Q: How can a nanobody grip a surface that mixes exposed hydrophobic side chains with acidic and basic ones? That is the problem posed by this CRP-like cAMP-binding protein from Arcticibacter.

Target: MRNHPLIQKLSEFGNLSDEVIAQILDALKLIELPKEKVVLREGFTNRNIYFLETGIVRRYNISQVGHQKTTGFIPNCTFFTDLDSFERRKASNSTFNTETSCVIYSLDYFKLKALLDANSSLRELVTIVKEHYSRRYIQTKDFLATEPIEKRVKMLVDELPMVMDTCRKRDIVSYLRTNSQTYNFTLKNLLQSGKK

Starting nanobody: QVQLQESGGGLVQAGDSLRLSCAASGRTDSIDVMGWFRQAPGKEREFVAASFSGSIYRDSVKGRFTISRNNAKNTVYLQMNSLKPEDTAVYYCVALTDTDYVDIDYYSDALYWGQGTQVTVSS

Folding the sequences together gives this model.
Amino acid sequence: MRNHPLIQKLSEFGNLSDEVIAQILDALKLIELPKEKVVLREGFTNRNIYFLETGIVRRYNISQVGHQKTTGFIPNCTFFTDLDSFERRKASNSTFNTETSCVIYSLDYFKLKALLDANSSLRELVTIVKEHYSRRYIQTKDFLATEPIEKRVKMLVDELPMVMDTCRKRDIVSYLRTNSQTYNFTLKNLLQSGKK
Amino acid sequence: QVQLQESGGGLVQAGDSLRLSCAASGRTDSIDVMGWFRQAPGKEREFVAASFSGSIYRDSVKGRFTISRNNAKNTVYLQMNSLKPEDTAVYYCVALTDTDYVDIDYYSDALYWGQGTQVTVSS
Repeated sequence: MRNHPLIQKLSEFGNLSDEVIAQILDALKLIELPKEKVVLREGFTNRNIYFLETGIVRRYNISQVGHQKTTGFIPNCTFFTDLDSFERRKASNSTFNTETSCVIYSLDYFKLKALLDANSSLRELVTIVKEHYSRRYIQTKDFLATEPIEKRVKMLVDELPMVMDTCRKRDIVSYLRTNSQTYNFTLKNLLQSGKK
Repeated sequence: QVQLQESGGGLVQAGDSLRLSCAASGRTDSIDVMGWFRQAPGKEREFVAASFSGSIYRDSVKGRFTISRNNAKNTVYLQMNSLKPEDTAVYYCVALTDTDYVDIDYYSDALYWGQGTQVTVSS
């Protein structure tokens, strides 16, 4: 019960009783997806919070001319959703796609609402988790918008090495807000500097 | 489509008991959760209890209310003991159908509401 990866992640933010843990696990739905499956599509109302146990999920928007603009990569043991869509019951601004085979747990909006209404300790914990993920999202967005390419590539190497090994370069350069030529040159220089 | 029919509401004295029932009909094969919400006059609708594989209760009703479910009959029951005037409300049955991931372009839960049954607890 306490060995479940989702529970281990939640426990980083606070304590949960065995009763609450059992209720959370009972409310989860296991979803196993192959590579290249859409989990949540832009324009549709999001009814779930997701937890990625294994795999990589990519978040992107569609530009006016139909091109994908990558806004995030979700690694193992990470919650993800379009939180604004989930909480406001409105169409999602983003698409979430599997980049590998994935093991995902989903939690429906109404099941979560029932859990929170029944457990004030879980309500407090979920508030902390939401603040953490929202802060990380804003910080990453600001970082990608303002920092030089050398720092952006270093962040990818340090924090998302699995993305470099697995995901398409076109999506990586979209995420870093650069192009393949600049990315390749910057990465080569970074790796050569690390050898010294 | 799911239709929900509540029964068992009424007028009782504080300390009395009532048992609400809610039967689901229509496409009931995918019902995941059945439960109860209530709405007092001038207040927002609030969660009372839900049953999926376990039971979950609002703190103010824990120990007084018991939810139970007969999956074969697609019926949920709410046994309400030690009723208080603040329990006075319209009680709504709710059913949540399971979202099957088979169609990835259609990611929605279907939430169905009953018509409501009035529970009035006089002091």

A: It has to cover the greasy parts while accommodating the charges. All structures and outcomes here are computed, not measured. Numbering runs sequentially along each chain, without an antibody scheme.

Q: Which way does predicted binding move with serine 55 to glycine in CDR2 and aspartate 105 to alanine in CDR3?

A: Sharply upward, and this mutant becomes the parent sequence. The starting nanobody has no reliable pose. Now Ala105 rests against target Arg41, while Gly55 makes no lasting contact. Added loop flexibility or the removed charge may help, but neither edit is tested alone.

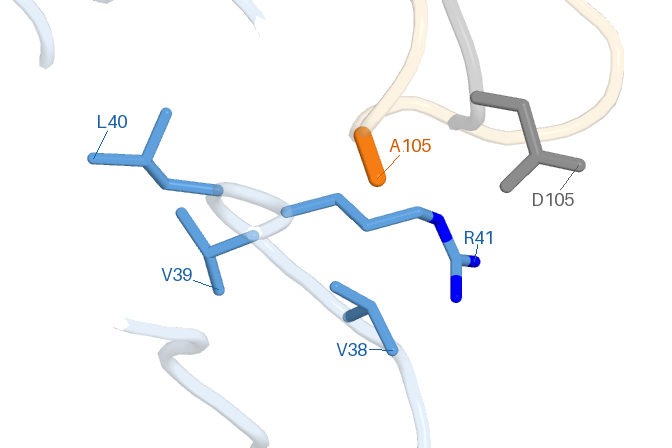
Aspartate 105 to alanine near target Val38, Val39, Leu40 and Arg41, with the old side chain gray, the new orange and the target blue. These views use one predicted model apiece and draw its polar contacts as dashes; the discussion ignores those that don't recur across predictions.

Q: Is valine 33 to glutamine, in CDR1, predicted to bind more strongly or more weakly than the parent sequence?

A: Much more weakly. Val33 lies against target Phe110, whereas glutamine only grazes target Lys111. Binder Leu96 also loses Phe110, and binder Asp32 its salt bridge to target Lys29. A longer, polar side chain probably disrupts this hydrophobic cluster.

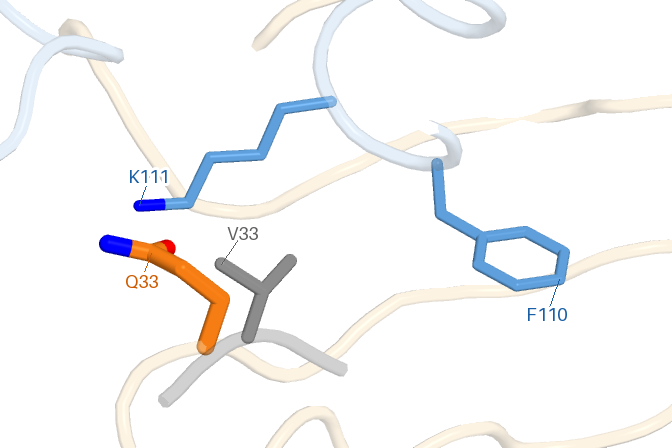
Valine 33 to glutamine beside target Phe110 and Lys111.

Q: Suppose I claim that isoleucine 104 to leucine, in CDR3, improves predicted binding. Do you agree?

A: No, it is about equal, so isoleucine stays. A faint touch on target Val39 gives way to one on target Tyr50, apparently with little at stake.

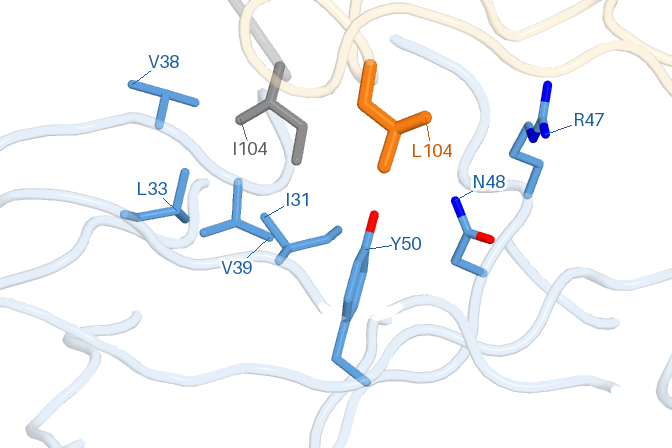
Isoleucine 104 to leucine near target Ile31, Val39 and Tyr50.

Q: Where do leucine 96 to glutamine and isoleucine 104 to alanine, both in CDR3, take predicted binding?

A: It stays put, and neither is kept. Gln96 retains leucine's contact with target Asp108 and Phe110 but loses Lys111, which binder Val33 picks up. Ala104 skims target Val38 and Val39, and binder Asp32 nears the like-charged Asp108. Position 96 seems to tolerate polarity.

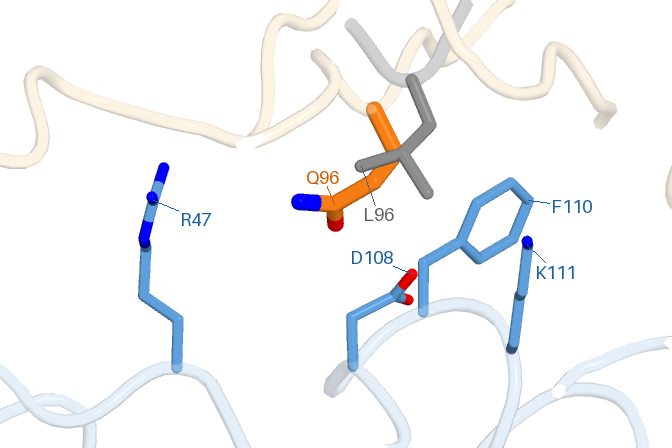
Leucine 96 to glutamine near target Asp108, Phe110 and Lys111.

Q: Does arginine 58 to tyrosine, in CDR2, make a stronger or weaker predicted binder?

A: Neither, so arginine remains. It only brushes target Asp117 in this pose. Tyrosine sits more fully against that residue, and binder Ile104 settles onto target Val39, without evident benefit.

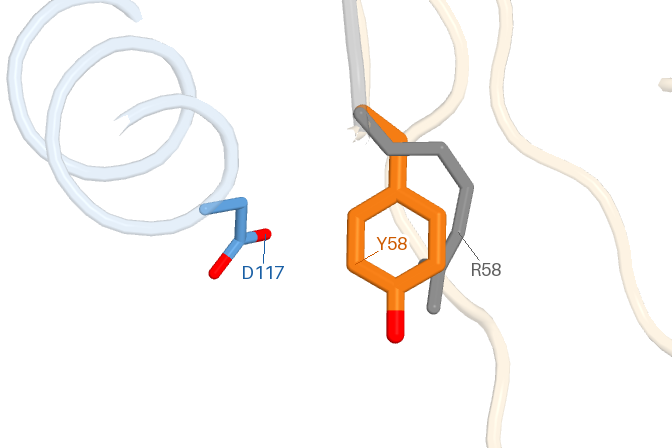
Arginine 58 to tyrosine beside target Asp117.

Q: Would you agree that serine 53 to aspartate, in CDR2, improves predicted binding?

A: No, it is far worse. Both residues lie against target Gln23 and Asp26, with a backbone hydrogen bond to Asp26. Aspartate, however, puts negative charge beside that acid, so repulsion probably contributes.

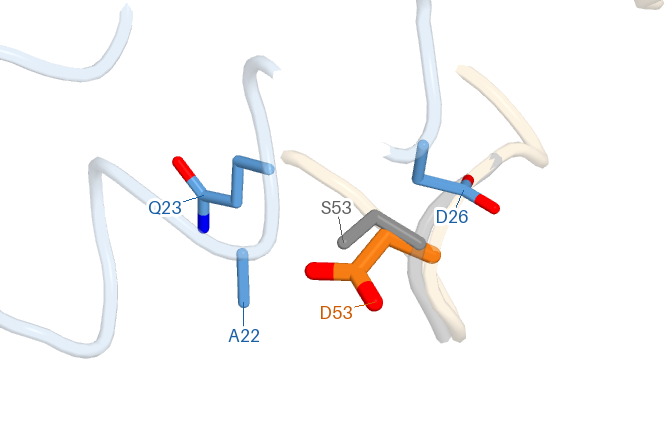
Serine 53 to aspartate near target Ala22, Gln23 and Asp26.

Q: Does serine 108 to alanine, in CDR3, shift predicted binding?

A: Not appreciably, and serine stays. Its glancing contact with target Arg47 disappears, while binder Ile104 closes on target Val39. The hydroxyl looks dispensable.

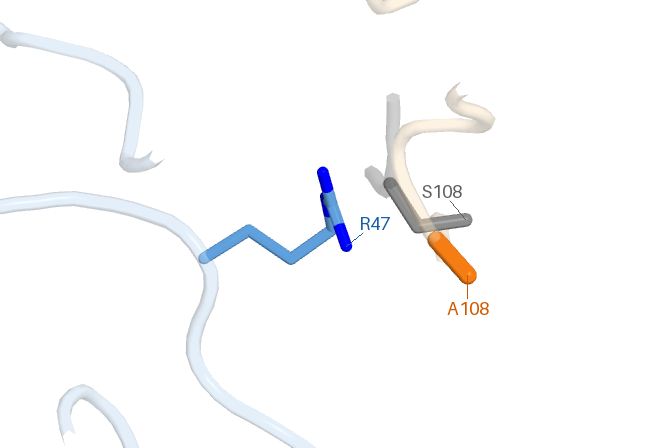
Serine 108 to alanine near target Arg47.

Q: Is serine 53 to isoleucine stronger or weaker in the predictions?

A: Far weaker. Isoleucine still meets target Asp26 but loses the backbone hydrogen bond and the Gln23 contact. Binder Ile104 gains target Val39, but binder Ala50 and Ile56 leave target Phe110 and Ala114. Branched bulk plausibly displaces CDR2, so charge is not the only hazard here.

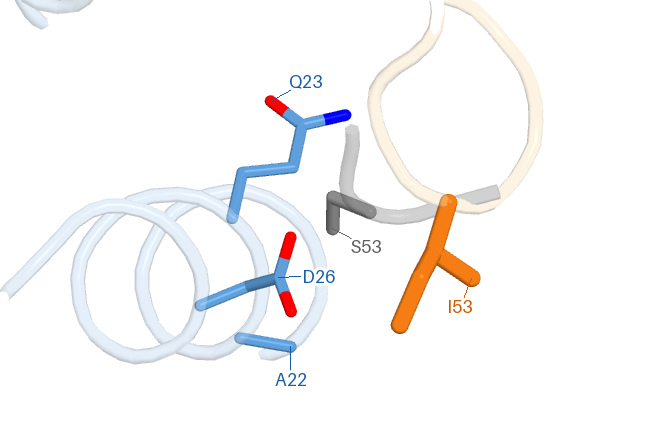
Serine 53 to isoleucine near target Ala22, Gln23 and Asp26.

Q: My claim is that tyrosine 57 to methionine, in CDR2, improves predicted binding. Agreed?

A: Agreed, and this mutant becomes the parent sequence. Either residue only grazes target Ala118, so the gain seems indirect. Binder Phe47, in the framework, now meets target Phe110 and Lys113, and binder Arg58 forms a salt bridge with target Asp117. Removing the ring may let these neighbors settle.

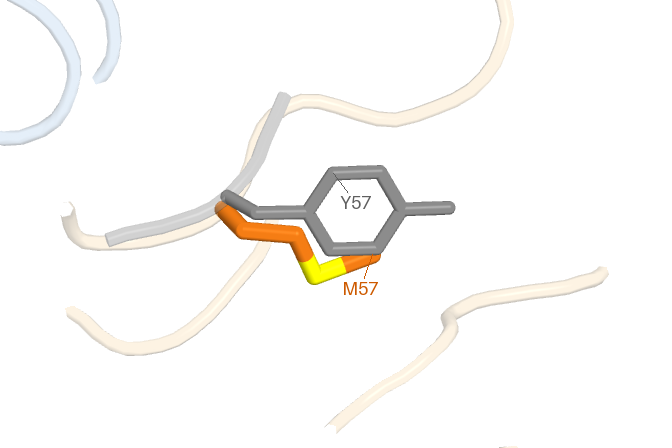
Tyrosine 57 to methionine, with no target residue close enough to draw.

Q: Which way do aspartate 109 to asparagine and leucine 111 to tyrosine, in CDR3, move predicted binding?

A: Neither way, so the parent sequence stands. Binder position 109 has no steady contact before or after. Tyr111 keeps leucine's contact with target Phe110 and adds a hydrogen bond to target Asp108, but binder Phe47 loses target Lys113. These may cancel.

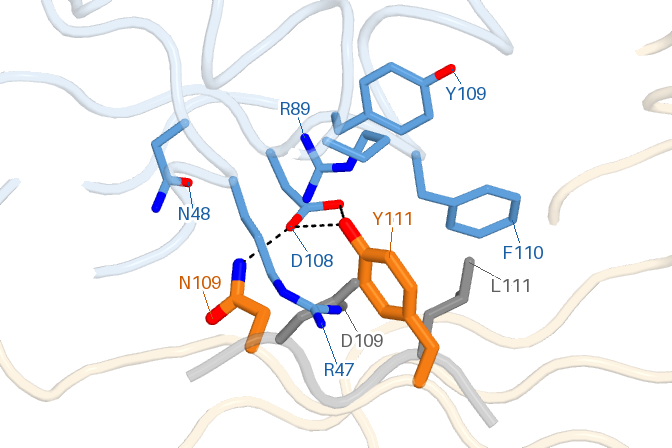
Leucine 111 to tyrosine and aspartate 109 to asparagine near target Arg47, Asp108 and Phe110.

Q: With phenylalanine 52 to tryptophan in CDR2 and aspartate 98 to glutamate in CDR3, is predicted binding stronger or weaker?

A: Much weaker. Trp52 keeps phenylalanine's contacts with target Ala27, Lys111, Ala114 and Leu115, reaches Asp26 and hydrogen-bonds to the Gln23 backbone. Glu98 preserves the salt bridge to target Lys29. Yet binder Phe47 and Ala50 lose target Phe110, and Phe47 also loses Lys113. The larger ring may pry the surfaces apart, though glutamate could share the blame.

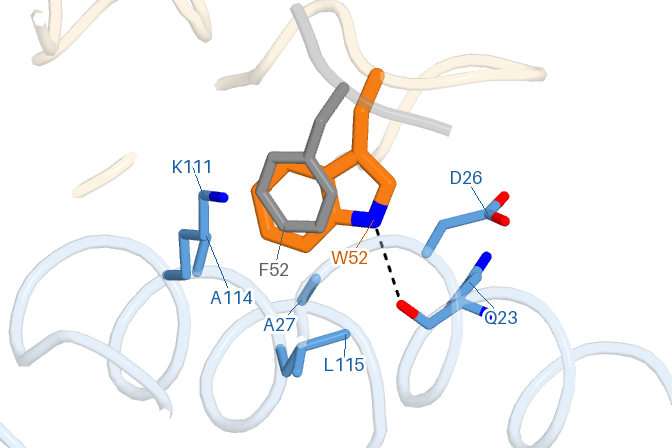
Phenylalanine 52 to tryptophan among target Gln23, Asp26, Ala27, Lys111, Ala114 and Leu115.

Q: Do you accept that methionine 57 to alanine, with aspartate 103 to glutamine in CDR3, improves predicted binding?

A: No, it is about equal, and neither is adopted. Ala57 still skims target Ala118, and binder Arg58 gains packing against target Asp117. Gln103 loses aspartate's light touch on target Val38 and Arg41. Methionine itself seems unnecessary, which fits the idea that removing tyrosine is what helps.

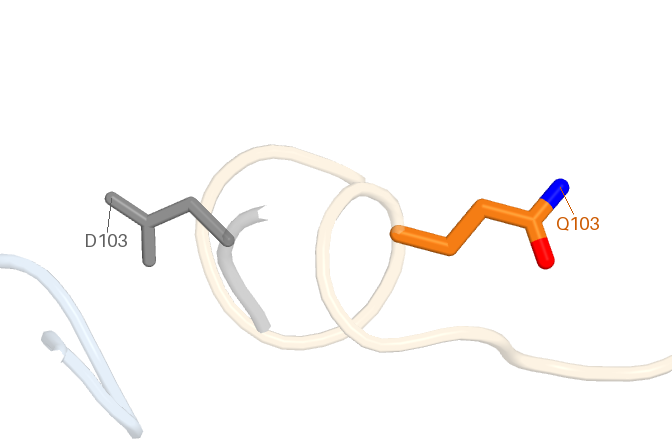
Aspartate 103 to glutamine, with the old binder laid onto the new pose and no target residue close enough to draw.

Q: In what direction does aspartate 32 to arginine, in CDR1, send predicted binding?

A: Steeply downward. Asp32 forms salt bridges with target Lys29 and Lys111. Arginine pairs with target Asp108 instead, but sits near the positive Lys111. Binder Asp109 also approaches that acid, and binder Phe47 loses target Lys113. The lysines appear to call for negative charge.

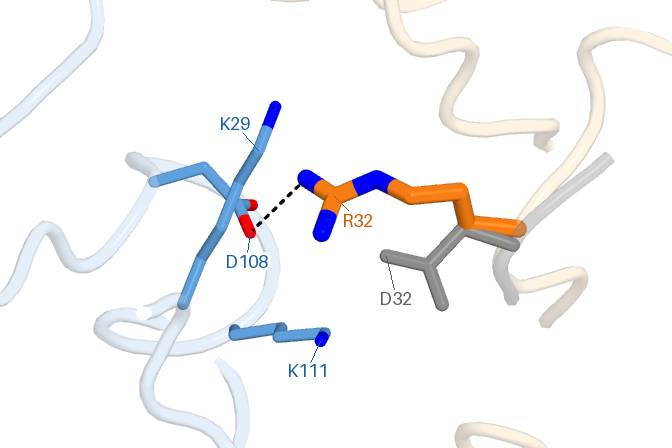
Aspartate 32 to arginine among target Lys29, Asp108 and Lys111.

Q: Is isoleucine 104 to lysine a stronger or weaker predicted binder?

A: Neither, and isoleucine stays. In this parent sequence it nestles against target Ile31, Val39 and Tyr50, whereas lysine finds no steady partner. The contacts do not explain why that loss costs so little.

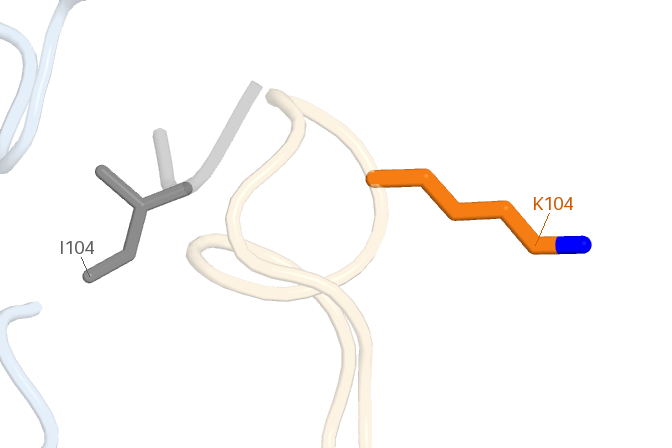
Isoleucine 104 to lysine, with the old binder laid onto the new pose and no target residue close enough to draw.

Q: Suppose serine 53 to threonine, with tyrosine 107 to arginine in CDR3, is said to improve predicted binding. Do you agree?

A: No, it is worse. Thr53 keeps serine's contacts, but Arg107 loses tyrosine's packing and hydrogen bond with target Arg47. Binder Ile56 gains target Leu115 and Ala118, while binder Phe47 loses target Lys113 and binder Asp109 nears target Asp108. Either the lost tyrosine or threonine's extra bulk could be responsible.

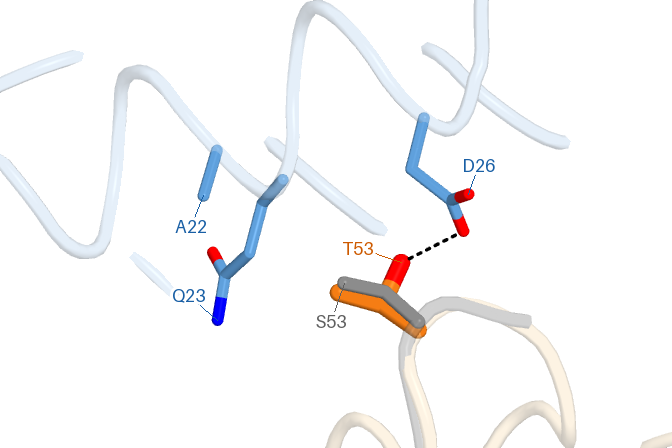
Serine 53 to threonine near target Ala22, Gln23 and Asp26.

Q: Where does predicted binding go with arginine 58 to asparagine and leucine 111 to phenylalanine?

A: Downward. Asn58 only brushes target Asp117, while Phe111 meets target Phe110 as leucine does. The lost salt bridge is the likelier cause, though the edits are not separated. Tyrosine is tolerated at 58 only in the earlier parent sequence, which lacks that bridge.

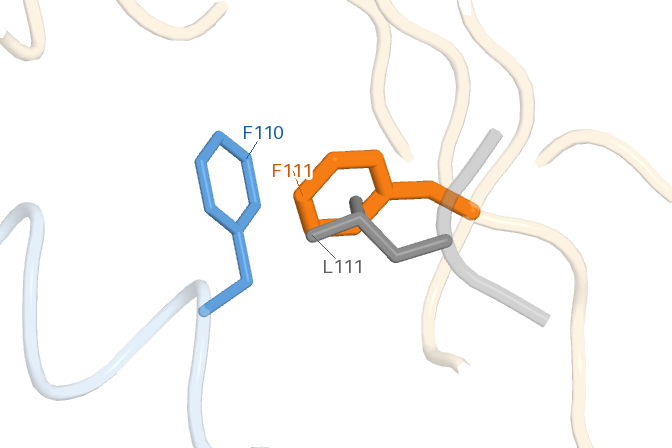
Leucine 111 to phenylalanine beside target Phe110.

Q: Which design comes out best overall?

A: The one carrying serine 55 to glycine, tyrosine 57 to methionine and aspartate 105 to alanine. Its predicted binding is far better than the start's, with moderate confidence in the interface.

Final nanobody: QVQLQESGGGLVQAGDSLRLSCAASGRTDSIDVMGWFRQAPGKEREFVAASFSGGIMRDSVKGRFTISRNNAKNTVYLQMNSLKPEDTAVYYCVALTDTDYVDIAYYSDALYWGQGTQVTVSS

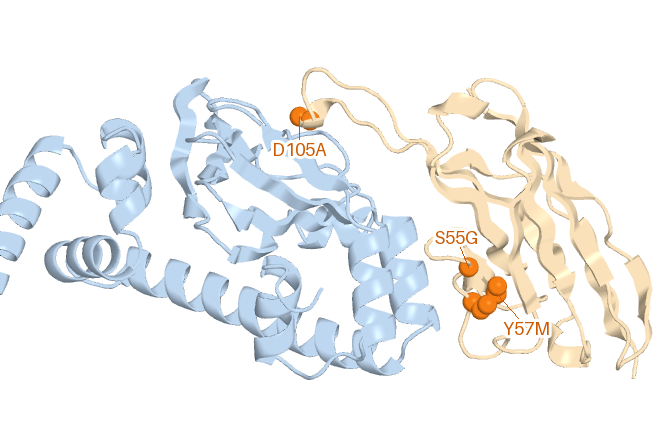
The final complex, target pale blue and binder pale orange, with side chains that differ from the start as orange spheres.

Q: What does this target want from a binder?

A: The predictions favor a hydrophobic collar around target Phe110, formed by binder Val33, Phe37, Phe47, Ala50, Val94, Leu96 and Leu111, with Phe52 against target Ala114 and Leu115. They favor acids at binder 32 and 98 facing the target's lysines, arginine at 58 for target Asp117, and a small, neutral serine at 53. Binder Tyr106 and Tyr107 hydrogen-bond to target Arg41 and Arg47. Gly55 with Ala105 is worth keeping, as is something smaller than tyrosine at 57, while 104 is permissive.

They disfavor glutamine at 33, arginine at 32, acid or bulk at 53, and possibly a larger ring at 52. Added contacts seem to offer little when they loosen the collar around Phe110.